# Nanobody substitutions against a DUF4926 domain-containing protein

A phenylalanine, set beside a proline in a loop, marks this site on the DUF4926 domain-containing protein. Nearby strands carry a mixture of acidic and hydrophobic side chains. All structures and binding effects described here were computed rather than measured.

Target: MEFNQYDVVKVLEIHNPEKLKGCGSGIGYSSPKIGDIGTIVEIYTDPFLGYDIECSDEQGITKWLTTFQPSEIKMELV

Starting nanobody: EVQLVESGGGLVQPGGSLRLSCAASGFTFSKYSMSWVRQAPGKGLEWVSYINRSGTHTNYADSVKGRFTISRDNSKNTLYLQMNSLRAEDTASYYCARLEPFGFYFDVWGQGTLVTVSS

Modelled complex:
Amino acid sequence: MEFNQYDVVKVLEIHNPEKLKGCGSGIGYSSPKIGDIGTIVEIYTDPFLGYDIECSDEQGITKWLTTFQPSEIKMELV
Amino acid sequence: EVQLVESGGGLVQPGGSLRLSCAASGFTFSKYSMSWVRQAPGKGLEWVSYINRSGTHTNYADSVKGRFTISRDNSKNTLYLQMNSLRAEDTASYYCARLEPFGFYFDVWGQGTLVTVSS
């Protein structure tokens, strides 16, 4: 399944334990969680395929923004 | 070789505006997402704003949302921060920072530009 920039996705599985512990960049105030709804804000193809995903709260404040390679996440289009 | 150089800081009164610039060199600017990060005197680093590679997606810390606007001009290798309605608590050194795309951490920083908001 292919994803495109600005697709809205639901996080089904996270396969990188470091991503569950918190954000290293200081962007946002929480860590990714199963069930979160996010938007793909950037797709990297160079040097490797990766997705930058942003999850925002009800006020539009970023809860978290981080990158996942395909092997690190299972997600579905919303 | 890889450099980020900020400019545009200075002394401004509360309610005023400043525009910061960050000139990038030594790397392909358009391949990197960018952020502004600030450090108030004696405090830790605070992320301020993010912009993706193309400049089509932006995001802001709650403390600056609605007052600050991040932008970039990839043809000029320059990142900007327009700061409006400045407050005393915005006093800080402002850093331009490059996001490393795999680990998603800030791997290149500028030297910073000081913004002082004081009546």

Numbering runs sequentially along each chain, without an antibody scheme. Each step changed the nanobody and was compared with the working design, the best up to that point.

## Ser33Asp

Ser33Asp came out far behind in the prediction and was dropped. In CDR1, serine had grazed target Glu42, Tyr44 and Asp52; aspartate left no reliable binding pose. Repulsion from those acids is a likely explanation.

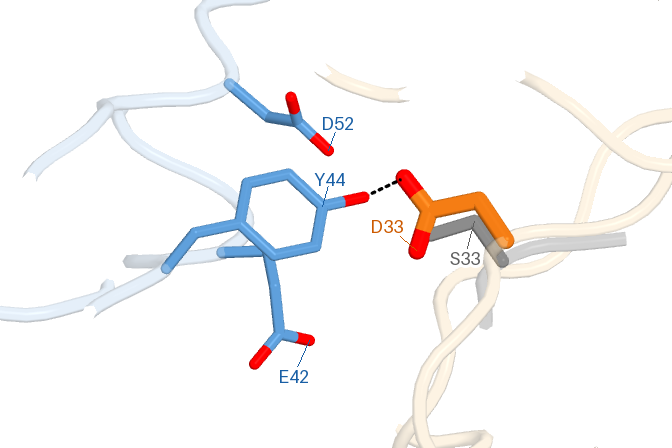
Ser33Asp near Glu42, Tyr44 and Asp52, with the old side chain gray, the new one orange and target residues blue. In every panel, a dashed line is a polar contact in that particular model; only those that persist from model to model count as bonds in the text.

## Ser35Arg + Ser54Ile

Ser35Arg + Ser54Ile was predicted to bind more weakly and was discarded. In CDR1, Arg35 only brushed target Ser25, Ile27 and Asp52, forming no salt bridge. In CDR2, Ile54 lost serine's faint contact with target Glu42. Either could have been responsible.

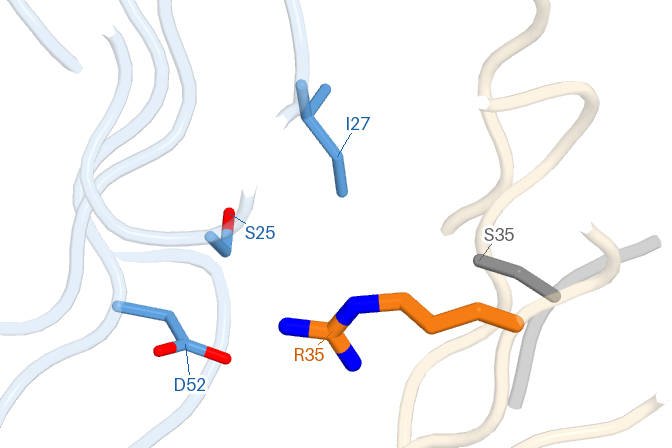
Ser35Arg with target Ser25, Ile27 and Asp52.

## Asn59Lys + Phe104Ser

Asn59Lys + Phe104Ser fell behind in the prediction and was not kept. CDR2 Lys59 replaced a hydrogen bond to target Glu54 with a salt bridge. CDR3 Ser104 made backbone hydrogen bonds to target Gly24 and Ser25, but surrendered phenylalanine's packing against Ile27, Leu65, Thr66 and Thr67, plausibly the greater cost.

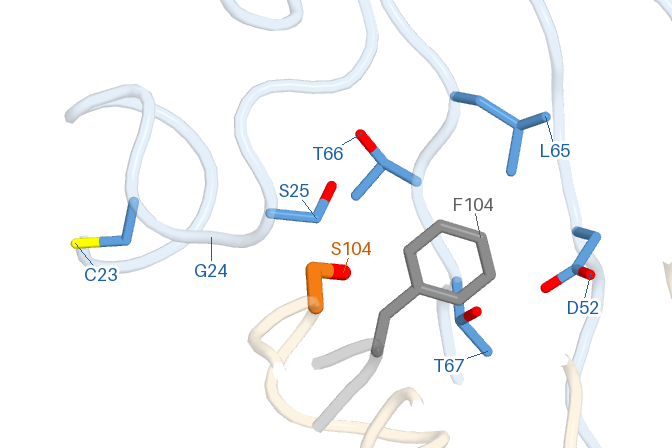
Phe104Ser with target Gly24, Ser25, Leu65, Thr66 and Thr67.

## Ser33Thr + Gly103Glu

Ser33Thr + Gly103Glu came out ahead in the prediction and became the working design. Thr33 retained serine's light contacts, and CDR3 position 103 still had no stable partner. Elsewhere, nanobody Tyr50 and His57 gained contacts with target Glu54. The substituted residues' own contacts did not explain the gain.

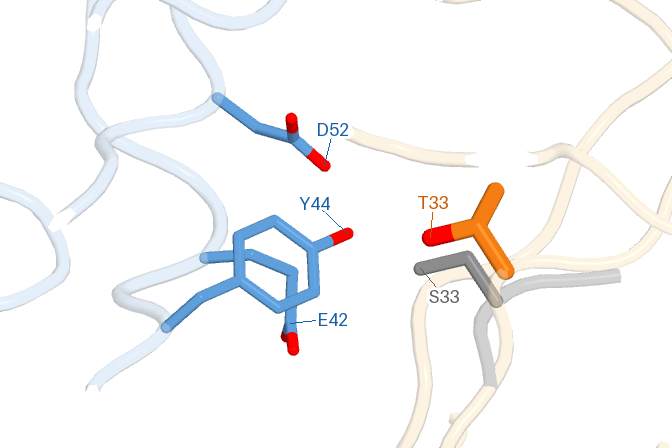
Ser33Thr with target Glu42, Tyr44 and Asp52.

## Tyr105Phe + Phe106Leu

Tyr105Phe + Phe106Leu left predicted binding about unchanged and was not adopted. In CDR3, position 105 stayed peripheral, while Leu106 lost phenylalanine's packing against target Ile27 and merely skimmed Ser25. That packing appeared dispensable here.

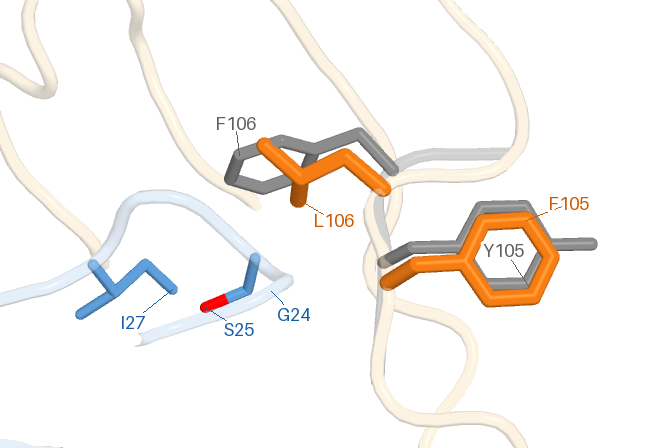
Tyr105Phe + Phe106Leu with target Gly24, Ser25 and Ile27.

## Thr56Lys + Phe102Glu

Predicted binding was weaker with Thr56Lys + Phe102Glu, which was rejected. CDR2 Lys56 lost threonine's hydrogen bond to target Tyr6. CDR3 Phe102 had nestled among target Tyr44, Phe48, Gly50, Thr67 and Gln69; glutamate retained only Phe48. A carboxylate probably suited this partly aromatic pocket poorly, though its effect was not isolated.

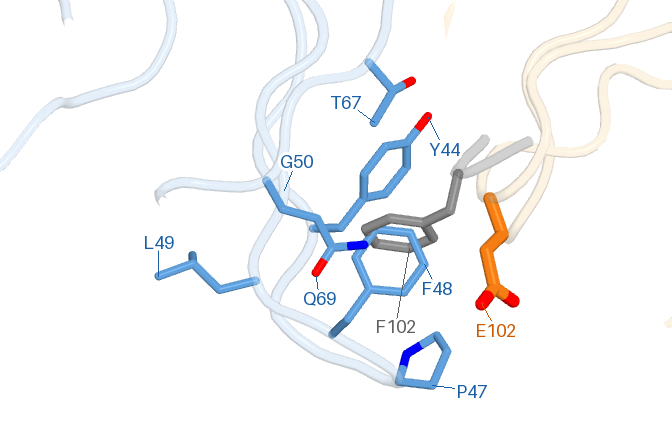
Phe102Glu with target Tyr44, Phe48, Gly50, Thr67 and Gln69.

## Thr56Trp + Asn59Met

Thr56Trp + Asn59Met came out level in the prediction, so the working design stood. Trp56 lay against target Tyr6 instead of hydrogen bonding to it. Met59 exchanged hydrogen bonds to target Glu54, Thr62 and Gly60 for packing against Glu54, Thr62 and Leu65. Added packing may have offset the lost bonds.

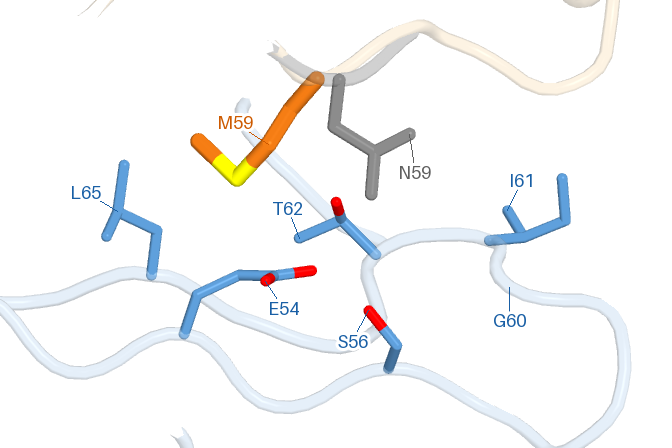
Asn59Met with target Glu54, Gly60, Thr62 and Leu65.

## Tyr50Phe

Tyr50Phe made little difference to predicted binding and was not retained. The CDR2 ring still rested against target Glu54 and Leu65, but lost its Ile27 contact and its hydrogen bond to Glu54. The hydroxyl therefore seemed optional.

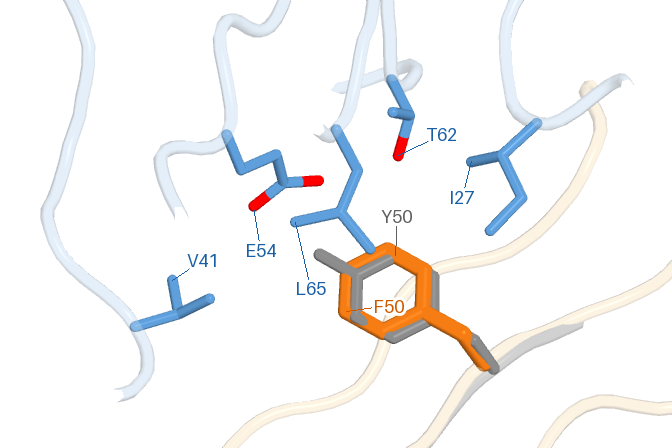
Tyr50Phe with target Ile27, Glu54 and Leu65.

## Tyr50Asn

Tyr50Asn was predicted to bind much more weakly, and tyrosine stayed. Asparagine scarcely reached target Ile27 and Leu65 and no longer engaged Glu54. Alongside the phenylalanine result, this suggested that the ring's broad hydrophobic surface was what mattered.

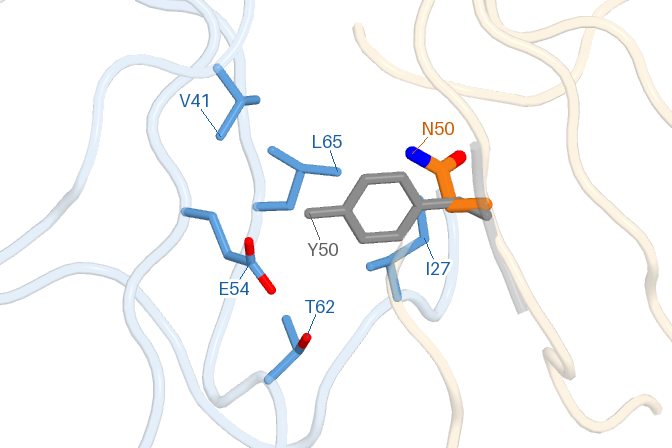
Tyr50Asn with target Ile27, Glu54 and Leu65.

## Leu99Lys + Tyr105Asn

Leu99Lys + Tyr105Asn was predicted to bind more tightly and was carried forward. CDR3 Leu99 had only grazed target Ser25 and Leu65. Lysine formed a salt bridge with target Asp52, hydrogen bonded to Thr67 and leaned against Leu65, while position 105 remained peripheral. Lysine's long chain and charged tip plausibly suited this mixed surface, but it was not tested alone.

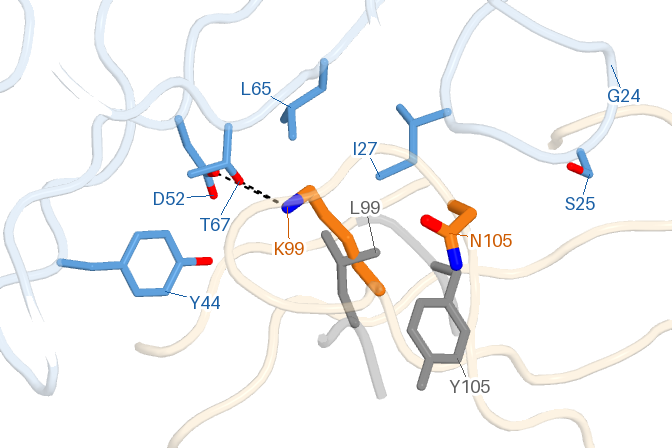
Leu99Lys + Tyr105Asn with target Ser25, Asp52, Leu65 and Thr67.

## Tyr50Asp + Asn59Val

Tyr50Asp + Asn59Val finished far behind in the prediction and was dropped, yielding no dependable pose. The pair removed the Tyr50 ring and Asn59's hydrogen bonds to target Glu54, Thr62 and Gly60. It also put an acid where tyrosine had met Glu54, probably adding repulsion.

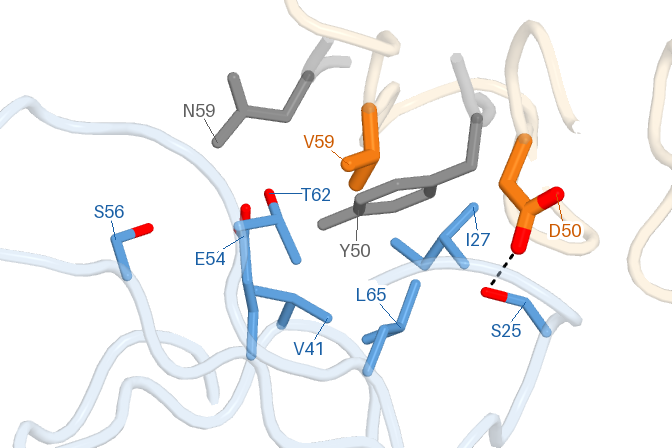
Tyr50Asp + Asn59Val with target Ile27, Glu54, Thr62 and Leu65.

## Phe106Leu

Predicted binding held roughly steady with Phe106Leu, and phenylalanine was kept. Leucine preserved packing against target Gly26 and Ile27 and added a backbone hydrogen bond to Ser25. Aromaticity appeared unnecessary at this position.

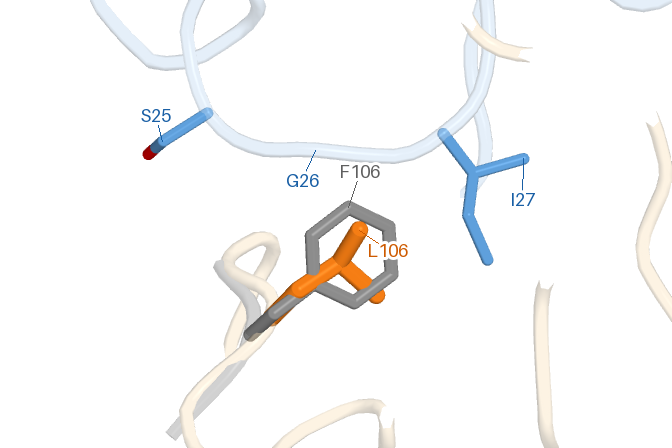
Phe106Leu with target Ser25, Gly26 and Ile27.

## Asn52Ile

Asn52Ile came out ahead in the prediction and joined the working design. Like asparagine, this CDR2 isoleucine sat against target Glu42, and nanobody Thr33 now hydrogen bonded to that glutamate. The branched side chain may have helped position Glu42, although the contacts changed little.

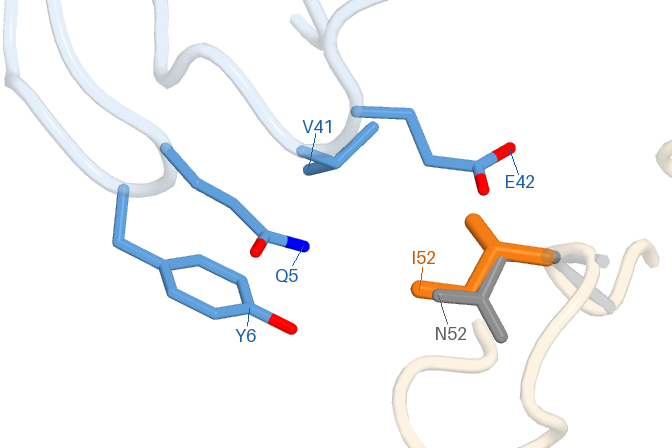
Asn52Ile with target Val41 and Glu42.

## Thr33Gly + Tyr50Trp

Thr33Gly + Tyr50Trp was predicted to bind far more weakly and was discarded. Gly33 lost the hydrogen bond to target Glu42. Trp50 kept target Leu65 but traded Ile27 and Glu54 for Val41 and Glu42, and framework Trp47 lost some packing. The larger ring may have disturbed the fit, but the two effects could not be separated.

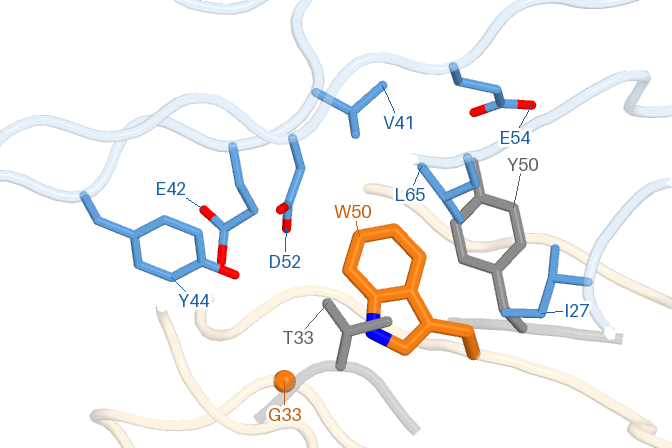
Thr33Gly + Tyr50Trp with target Ile27, Val41, Glu42, Glu54 and Leu65.

## Phe102Tyr

Predicted binding tightened with Phe102Tyr, which was adopted. Tyrosine preserved the packing against target Tyr44, Pro47, Phe48, Gly50 and Thr67 and added hydrogen bonds to the backbone of Asp46 and Phe48. Its hydroxyl probably satisfied polar groups in the loop while the ring filled the pocket.

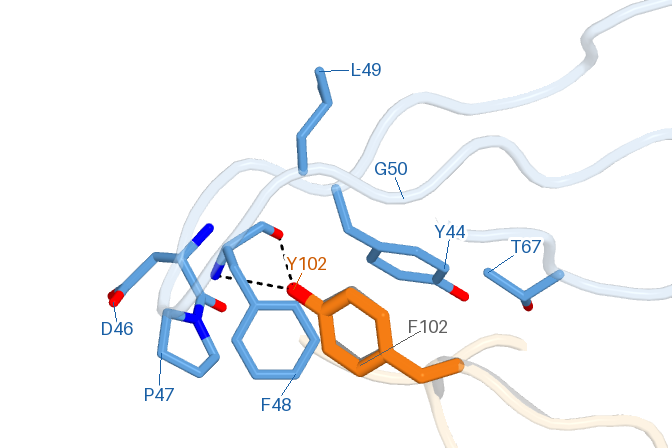
Phe102Tyr with target Tyr44, Asp46, Pro47, Phe48, Gly50 and Thr67.

## Thr33Ser + Tyr50Asn

Thr33Ser + Tyr50Asn came out far behind in the prediction and was rejected. Ser33 lost the bond to target Glu42, and Asn50 retained only target Ile27. Nanobody Lys99 also lost its salt bridge to target Asp52. Since Tyr50Asn had been very costly alone, serine's share remained unclear.

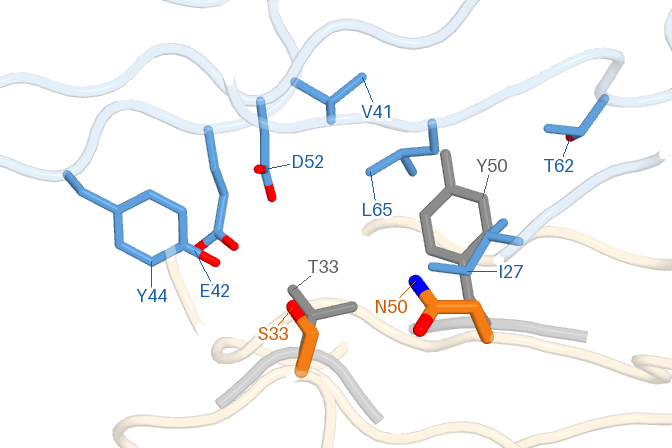
Thr33Ser + Tyr50Asn with target Ile27, Glu42, Asp52 and Leu65.

## Tyr102Val

Tyr102Val was predicted to bind much more weakly and was not kept. Valine contacted target Phe48 and Gln69, but lost Tyr44, Pro47, Gly50, Thr67 and tyrosine's hydrogen bonds. It was probably too short to span the pocket.

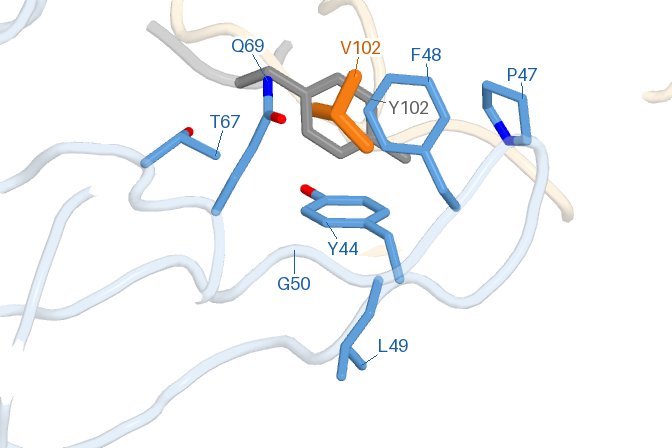
Tyr102Val with target Tyr44, Pro47, Phe48, Thr67 and Gln69.

## Tyr102Leu

Tyr102Leu landed far behind in the prediction, leaving tyrosine in place. Leucine reached target Tyr44, Pro47, Phe48 and Gln69, but missed Gly50 and Thr67 and made none of tyrosine's hydrogen bonds. Hydrophobic bulk apparently could not replace a flat ring with a polar tip.

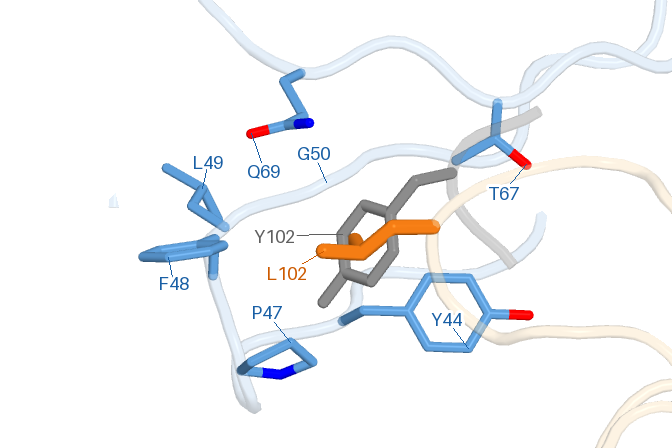
Tyr102Leu with target Tyr44, Pro47, Phe48, Gly50 and Thr67.

## The resulting design and the target's preferences

The best design carried Ser33Thr + Asn52Ile + Leu99Lys + Phe102Tyr + Gly103Glu + Tyr105Asn. It was predicted to bind far more tightly than the starting nanobody, with a confidently modelled interface.

Final nanobody: EVQLVESGGGLVQPGGSLRLSCAASGFTFSKYTMSWVRQAPGKGLEWVSYIIRSGTHTNYADSVKGRFTISRDNSKNTLYLQMNSLRAEDTASYYCARKEPYEFNFDVWGQGTLVTVSS

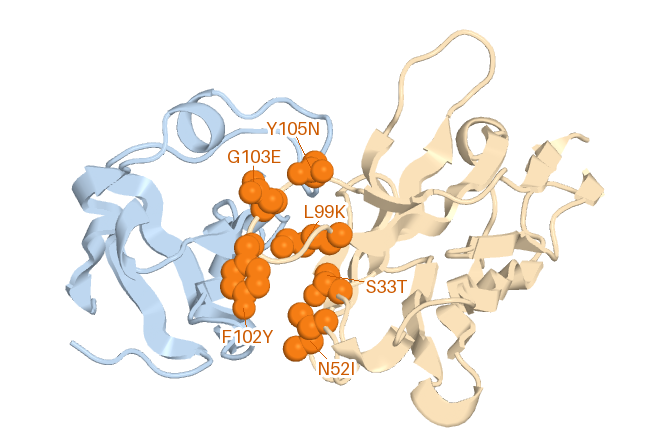
The final complex, with the target pale blue, the nanobody pale orange and side chains differing from the start as orange spheres.

The predictions favored two aromatic anchors on the nanobody: tyrosine at 102, in the pocket bordered by target Tyr44, Pro47 and Phe48, and tyrosine or phenylalanine at 50, against target Leu65 and Glu54. Around them, the favored design answered the target's acids with Lys99 at Asp52, Thr33 and Ile52 at Glu42, and Asn59 at Glu54. Of these four, only Ile52 was tested alone. Nanobody Arg53, never varied, also formed a salt bridge with target Glu42.

Nanobody positions 105 and 106 appeared tolerant, as did 56 and 59 when given hydrophobic replacements together. The predictions disfavored aspartate at 33, asparagine at 50, and valine or leucine at 102. Evidence from paired substitutions also cautioned against aspartate or tryptophan at 50, glutamate at 102 and removal of the Phe104 ring.